The binder covers a patch on an anti-sigma factor antagonist from Actinosynnema where helices meet neighbouring loops. The patch has an acidic loop at one edge, serines at the start of a helix, a stretch of largely nonpolar side chains and arginines on the rim. The binder is a helical miniprotein of 91 residues.

Target sequence: MDGQTGAVTRESDGVLITRITGEVDAASTDPIRAEVLDQLDQATGALVLDLREVVFFGSSGISLLAESYARAQRRGLALAVVADQRAVLRPLQVTGMADSLLIKPTLDEAVEAVRAQARQG

Starting binder sequence: SMTLKEIREKVEEAMAFIDKAARNKDVSPETREKIKKVMEEVKELLKELKNYRGNEEANIFKITLKAIVYQMEELYGENMDELYDLVDELD

The two are predicted to dock like this:
């Protein structure tokens, strides 16, 4: 019942929020990547990637976040990641991506952070 | 700075190591299956490198290879010297 793998996006007050669920690995990454990159292309100021329901985050997930960060930087988008679990935080720490990404433990904090960044732009 | 060819060569070195680890009978069948999943991550990275047409720094590929090596560290544990040396060379 739980643990479906995928990505679903909604908009909340001008912020796109993509929630990723399940196992992110080479077998599952293509549709997740397509959704995230679509939303980065459509975003006008901010995108939040909500990873709290991810139970496995492989190198394909790290690659997607690195690509998303680079694209957001080029477009002047505010990008934040919501994560509070070891399955996501540990890979980000060991690769050094945690030093680059705006990571918040809750959705509300991530949305607030990207709105603050977007206003300064 | 490291060229895309040099990064590809290091991905292939990692792939050879991981392939050997996936066949290592001293590792439990459960662990070998997890290593096979890591091999799929390496294959995907190699495919992306072969198809890459950008002019930007190839940092994404280095980060992804680092992630692969740390996944192997969690699974395999010992005799990782070759992969650790490879990660050191990425920096």
């Amino acid at each position: 019942m739980d643990g479906q793998t995928g990505a679903v996006t909604r908009e909340s007050d001008g912020v796109l929020i993509t929630r990723i669920t399940g196992e992110v690995d080479a077998a599952s990454t293509d549709p997740i990547r397509a959704e995230v990159l679509d939303q980065l292309d459509q975003a006008t100021g901010a995108l939040v990637l909500d990873l709290r329901e991810v139970v496995f985050f492989g190198s394909s997930g790290i690659s997607l976040l690195a690509e998303s960060y680079a694209r957001a930087q080029r477009r002047g988008l505010a990008l934040a990641v919501v994560a509070d679990q070891r399955a996501v935080l540990r890979p980000l720490q060991v690769t050094g991506m945690a030093d680059s990404l705006l990571i918040k433990p809750t959705l509300d904090e991530a949305v607030e952070a990207v709105r603050a960044q977007a206003r300064q732009g | 700075s490291m060229t895309l060819k040099e990064i590809r060569e290091k991905v292939e070195e990692a792939m050879a190591f991981i392939d050997k680890a996936a066949r290592n009978k001293d590792v439990s069948p459960e662990t070998r299956e997890k290593i096979k999943k890591v091999m799929e991550e390496v294959k995907e990275l190699l495919k992306e490198l072969k198809n890459y047409r950008g002019n930007e720094e190839a940092n994404i590929f280095k980060i992804t290879l680092k992630a692969i090596v740390y996944q192997m560290e969690e699974l395999y544990g010992e005799n990782m010297d070759e992969l650790y040396d490879l990660v050191d060379e990425l920096d």

All structures here, and all gains, losses or neutral effects, are computational estimates rather than measurements.

At the start, binder helix 3 supplies most of the interface. Its Glu56 forms a salt bridge with target Arg74, and Thr64 and Gln71 hydrogen-bond to target Ser63 and Ser59, respectively. Ile60, Ile63, Ala67 and Tyr70 lie along a strip that includes target Ala66, Met97, Ile62 and Val94. From helix 2, Glu41 hydrogen-bonds to target Ala26, Ser59 and Ser60, though it sits near the like charge of target Asp25. Each step alters the incumbent, the best design so far, and is judged against it. Residues not marked as the target's belong to the binder.

Step 1, Glu74Lys, ranks higher than the starting design and becomes the incumbent. The glutamate, on helix 3, only grazes target Arg86 and Arg90, and the lysine has no lasting contact, while nearby Tyr70 gains packing against target Pro91. Charge alone would favor glutamate beside arginines, so the benefit may be indirect.

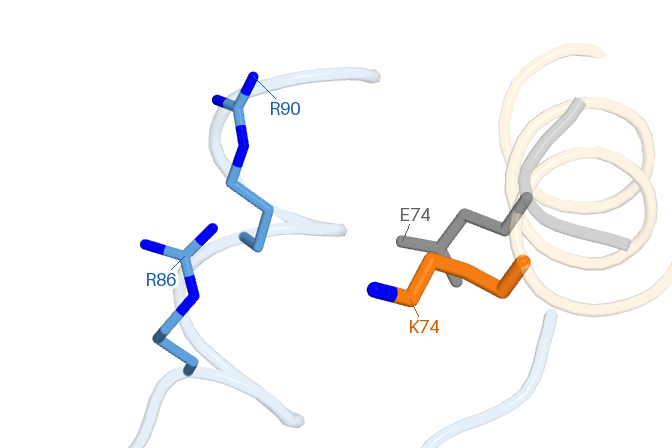
Glu74Lys is shown near target Arg86 and Arg90, with the old side chain in gray, the new one in orange and target residues in blue. These views use one predicted model apiece and draw its polar contacts as dashes; the text goes by what most predictions agree on, which may be fewer bonds.

Step 2, Ala58Gly, brings a large predicted loss. This helix 3 alanine has no stable contact with the target, yet the variant cannot be placed reliably. The contacts offer no explanation, although the flexibility of glycine may destabilize the helix that carries the interface.

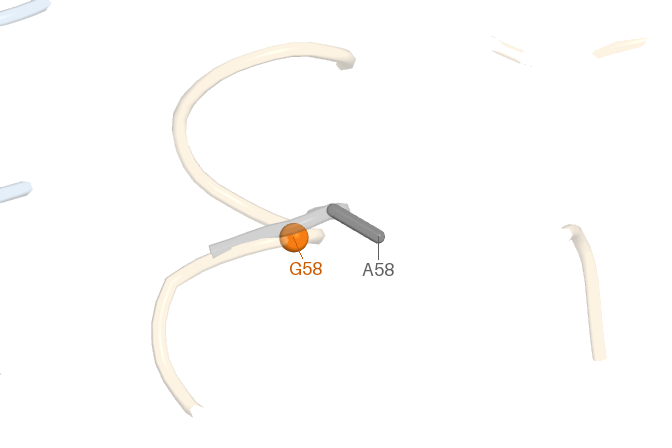
Ala58Gly is shown with no target residue near enough to draw.

Step 3, Lys66Ala, underperforms badly in silico. The lysine, on helix 3, merely brushes target Thr95, but with alanine no dependable binding arrangement emerges. So light a contact does not readily account for a loss of this size.

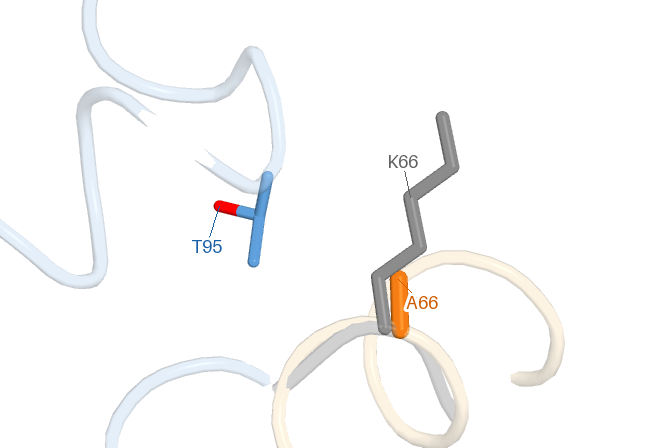
Lys66Ala is shown beside target Thr95.

In step 4, Ile63Val+Tyr70His+Gln71Leu ranks far lower. In the incumbent, Ile63 rests against target Thr95 and Met97, Tyr70 covers target Arg90, Pro91 and Val94, and Gln71 hydrogen-bonds to target Ser59. Valine and histidine offer less packing surface, and a leucine side chain cannot hydrogen-bond. Any of these helix 3 changes could underlie the variant's uncertain placement.

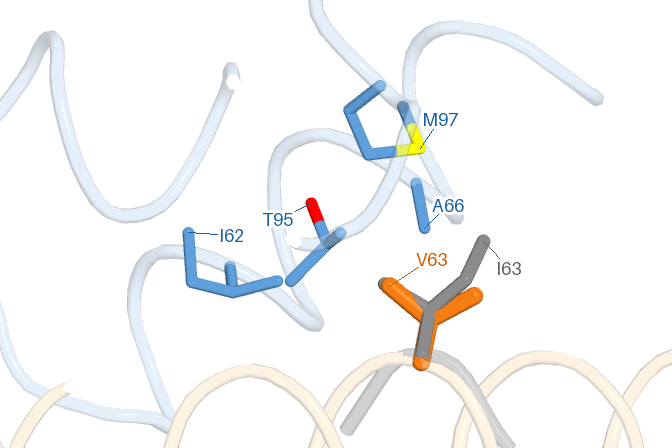
Ile63Val is shown among target Ile62, Ala66, Thr95 and Met97.

Step 5, Glu41Gln, is expected to give a much weaker binder. The glutamate lies against target Asp25 and Ala26 and hydrogen-bonds to target Ser59 and Ser60, including the backbone of the latter. Glutamine is similar in shape but neutral, and leaves the complex poorly defined. This suggests that the serine site prefers a carboxylate, as the exposed backbone amides at the start of a helix often do.

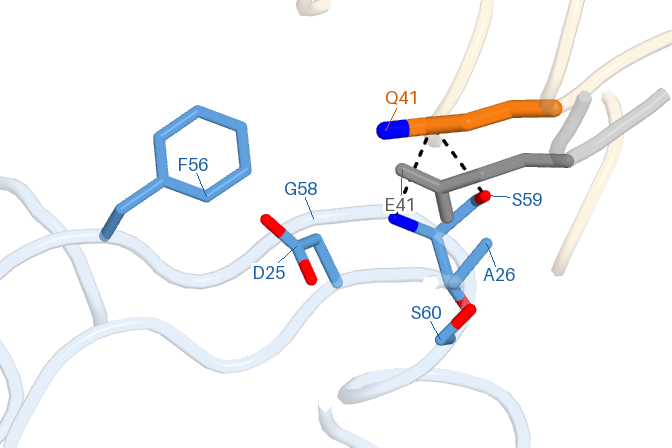
Glu41Gln is shown with target Asp25, Ala26, Ser59 and Ser60 among its neighbours.

In step 6, Tyr70Gly produces a steep predicted loss. The ring that spans target Arg90, Pro91 and Val94 is removed, and the binder finds no convincing position. Lost aromatic packing and a less stable helix 3 are both plausible causes.

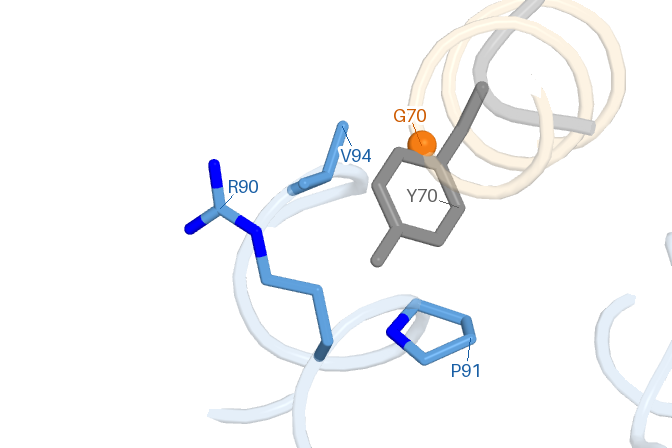
Tyr70Gly is shown opposite target Arg90, Pro91 and Val94.

Step 7, Ile60Leu+Lys66Tyr+Ala67Ser, ranks far below the incumbent. Beforehand, Ile60 sits against target Ala66 and Glu67, Lys66 skims target Thr95, and Ala67 nestles against target Ser59 and Ile62. Afterwards, no contacts can be assigned with confidence. Altered branching, a bulky ring or a hydroxyl in a snug site could each disturb helix 3's fit, and their effects cannot be separated.

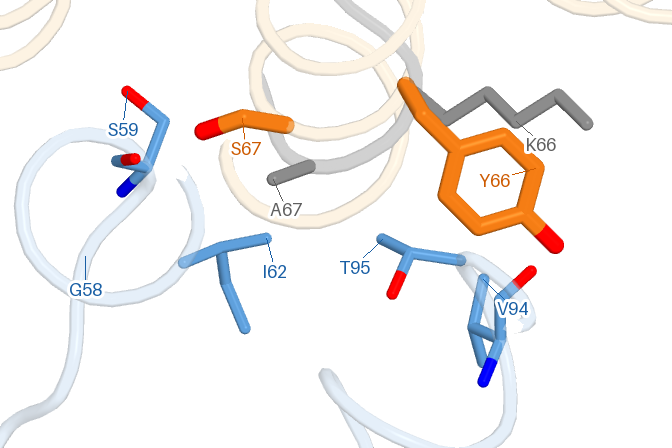
Lys66Tyr+Ala67Ser is overlaid on the earlier design's pose, near target Ser59, Ile62, Val94 and Thr95.

With Glu40Gln+Ile63Met+Lys66Tyr, step 8 underperforms by a wide margin in silico. Glu40, on helix 2, and Lys66 make only glancing contact with target Ala26 and Thr95, respectively, whereas Ile63 packs against target Thr95 and Met97. The variant has no well-defined binding mode. Flexible methionine may fit less well than isoleucine, but position 66 has already proved sensitive by itself.

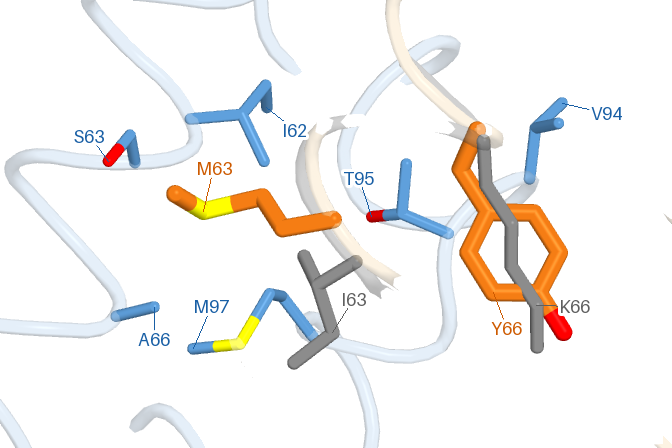
Ile63Met+Lys66Tyr is overlaid on the earlier design's pose, with target residues including Val94, Thr95 and Met97.

Step 9, Glu40Lys, is a large predicted loss. Glutamate and lysine alike scarcely reach target Ala26, so the contacts leave the result unexplained. The charge reversal might upset electrostatic interactions within the binder.

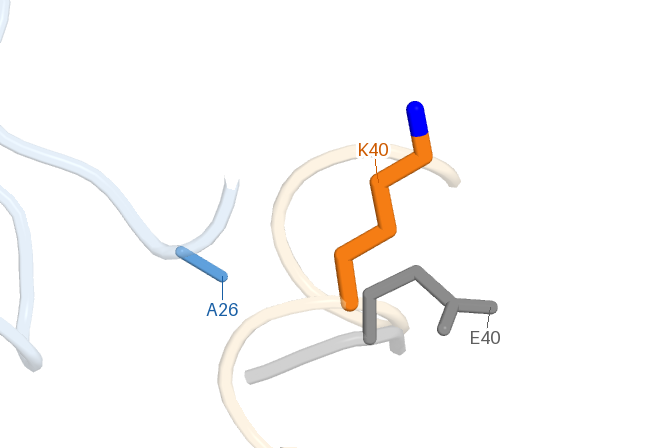
Glu40Lys is shown next to target Ala26.

Step 10, Ala16Lys+Arg23Lys+Gln71Ala, outperforms the incumbent by a wide margin in silico, and all three changes are carried forward. The binder shifts and brings helix 1 onto the target. Positions 16 and 23 previously had no persistent contact. Now Lys16 leans on target Ala26, while Lys23 lies against target Phe56 and forms salt bridges with target Glu23 and Asp25. On helix 3, Ala71 gives up the glutamine's contacts with target Gly58 and Ser59.

The shift also affects unchanged residues. Glu41 lets go of target Asp25, Ala26 and Ser59, Met15 settles against target Ser59 and Ser60, and Asp19 hydrogen-bonds to both serines and to the backbone of target Ala26. The predicted gain plausibly comes from matching the acidic loop with a positive charge while keeping a carboxylate at the serines. None of the changes is tested alone, so none can take the credit.

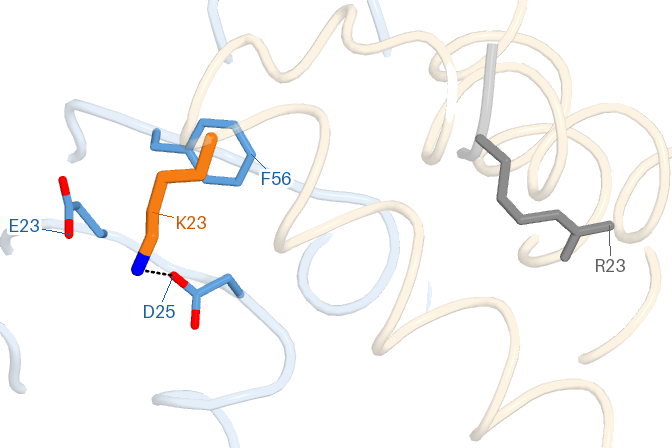
Arg23Lys is shown with target Glu23, Asp25 and Phe56, with the old binder superimposed on the new pose.

In step 11, Lys66Gly ranks much lower than this new incumbent. In the shifted arrangement, the lysine hydrogen-bonds to the backbone of target Val94 and lies along target Thr95. Glycine has no side chain for either role and may also loosen the helix, which could explain why the variant lacks a reliable placement.

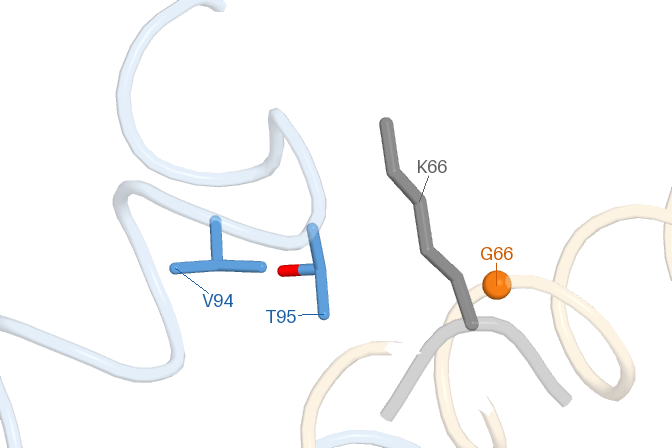
Lys66Gly is overlaid on the earlier design's pose, beside target Val94 and Thr95.

Step 12, Ile60Met, is expected to yield a far weaker binder. The isoleucine packs against target Ala66 and Glu67, whereas with methionine the complex is unresolved. Both side chains are nonpolar, so the compact, branched shape of isoleucine probably matters.

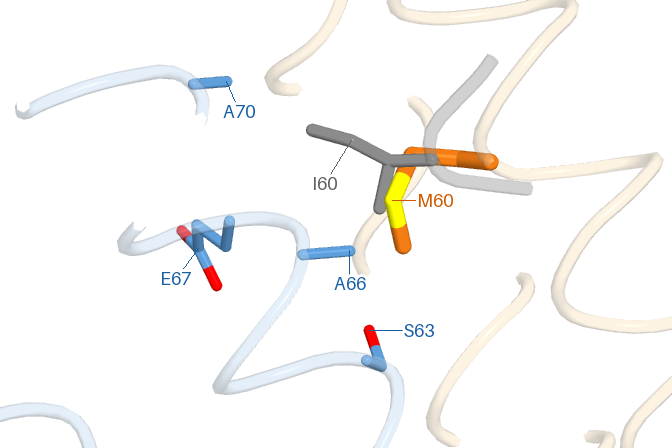
Ile60Met is shown facing target Ser63, Ala66, Glu67 and Ala70.

Step 13 combines Lys16Glu+Tyr52Phe+Lys66Gly, for a heavy predicted loss. Lys16 touches target Ala26 in the incumbent, and Tyr52, on helix 2, has no steady partner on the target. The variant cannot be positioned with confidence. A glutamate near the acidic loop may be repelled, but Lys66Gly is already very costly alone, so little can be inferred about the other changes.

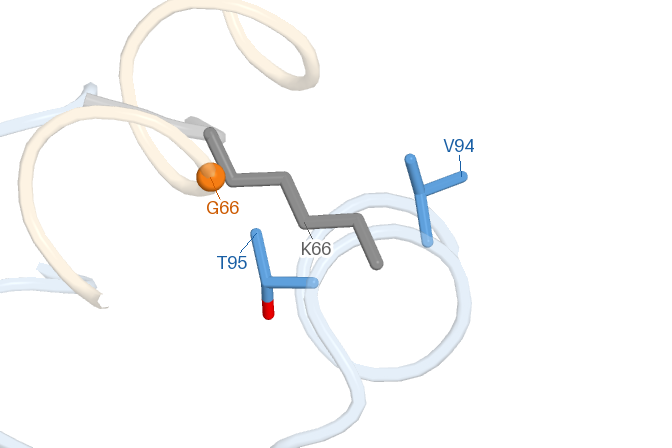
Lys66Gly is shown with target Val94 and Thr95, with the variant superimposed on the earlier design's pose.

In step 14, Ile60Lys greatly underperforms in silico. A lysine could in principle pair with target Glu67, but no trustworthy arrangement replaces the isoleucine's packing on target Ala66 and Glu67. As with methionine, a long, unbranched side chain seems a poor substitute.

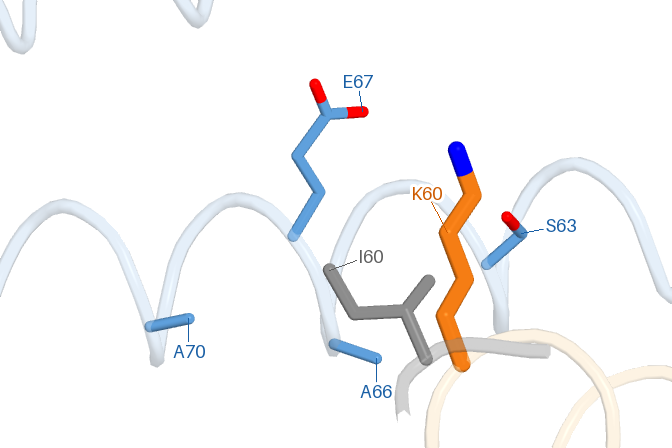
Ile60Lys is shown against target Ser63, Ala66, Glu67 and Ala70.

Step 15, Asp19Tyr+Lys66Leu+Tyr70Phe, ranks far lower. Asp19 is tucked among target Asp25, Ala26, Gly58 and Ser59, where a bulky, neutral tyrosine is unlikely to reproduce its hydrogen bonds. Leucine cannot keep the bond from Lys66 to target Val94, and phenylalanine retains the ring at position 70 without its hydroxyl. The variant's binding mode is uncertain, and the loss cannot be pinned on one change.

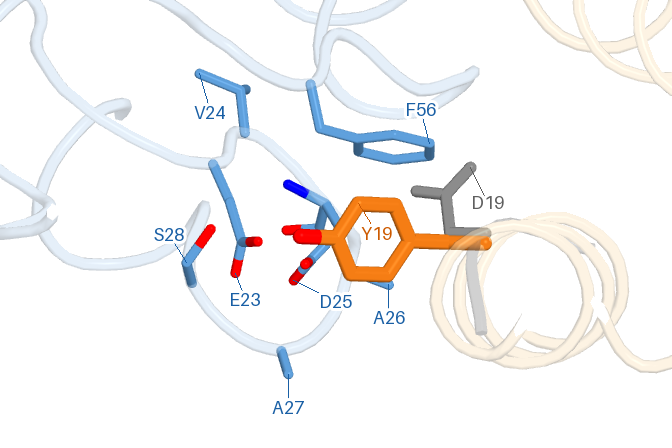
Asp19Tyr is overlaid on the earlier design's pose, near target Glu23 through Ser28 and target Phe56.

With Glu56Asp, step 16 incurs a large predicted loss. The helix 3 glutamate rests on target Ala70 and forms a salt bridge with target Arg74, while the aspartate variant has no credible placement. Aspartate keeps the charge but is one methylene shorter and less favorable in helices, so reach or helix stability may be the issue.

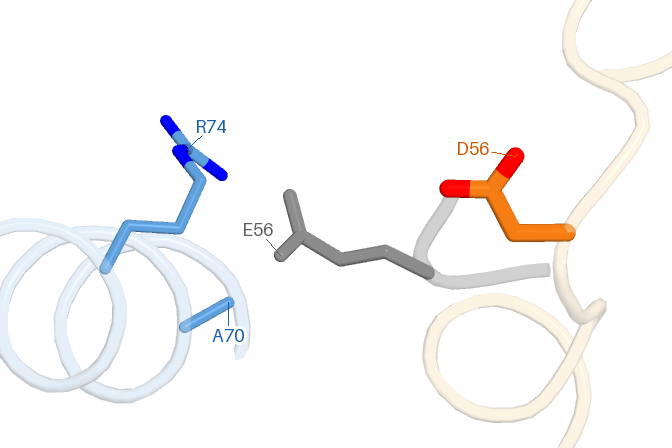
Glu56Asp is overlaid on the earlier design's pose, beside target Ala70 and Arg74.

Step 17, Asp19Ser+Ala22Ser+Glu56Asp, is expected to make a much weaker binder. On helix 1, it removes the carboxylate at target Ser59 and Ser60 and adds a hydroxyl where Ala22 meets target Phe56. The resulting complex is ill defined. Both changes look chemically unfavorable, but Glu56Asp alone suffices for a large loss.

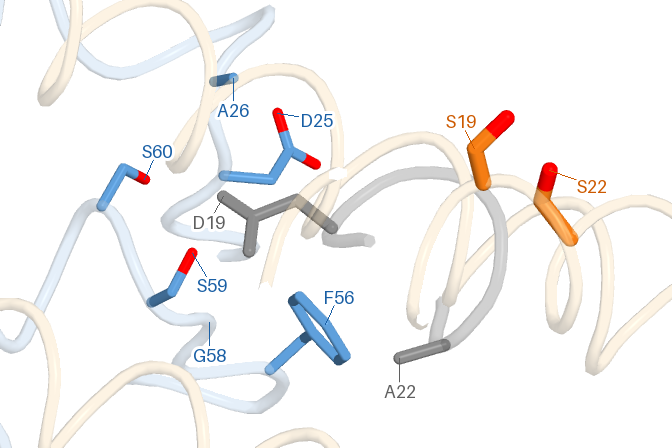
Asp19Ser+Ala22Ser is overlaid on the earlier design's pose, with target Asp25, Ala26, Phe56, Gly58, Ser59 and Ser60.

The best design overall is that of step 10, which carries Ala16Lys+Arg23Lys+Gln71Ala+Glu74Lys. It ranks far higher than the start, and its interface is predicted with confidence.

Final binder sequence: SMTLKEIREKVEEAMKFIDKAAKNKDVSPETREKIKKVMEEVKELLKELKNYRGNEEANIFKITLKAIVYAMEKLYGENMDELYDLVDELD

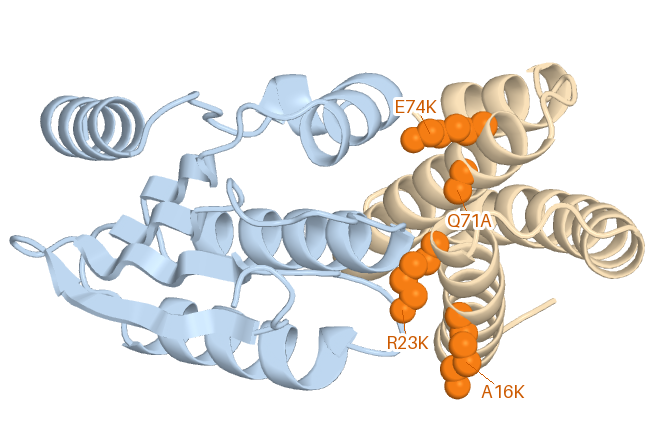
The whole final complex is shown with the target in pale blue, the binder in pale orange and the side chains that differ from the start as orange spheres.

The predictions favor a binder that engages this target with helices 1 and 3. On helix 1, they favor a carboxylate at position 19 for target Ser59 and Ser60, and a lysine at 23 for target Glu23 and Asp25, with Met15, Lys16 and the small Ala22 packing alongside. On helix 3, they favor a glutamate at 56 that reaches target Arg74, an isoleucine at 60 against target Ala66 and Glu67, a lysine at 66 for the backbone of target Val94, and a tyrosine at 70 over target Arg90, Pro91 and Val94. Ile63, Thr64, Ala67 and helix 4's Tyr84 complete the interface, though none is tested alone, and the glutamine at 71 is not needed in this arrangement.

The predictions disfavor glycine in helix 3, shorter side chains at 56, 66 or 70, and long, unbranched ones at 60. In the earlier arrangement, they also disfavor reversing the charge at 40 and neutralizing the carboxylate that faces the target's serines, a site that an acidic binder residue occupies in both arrangements.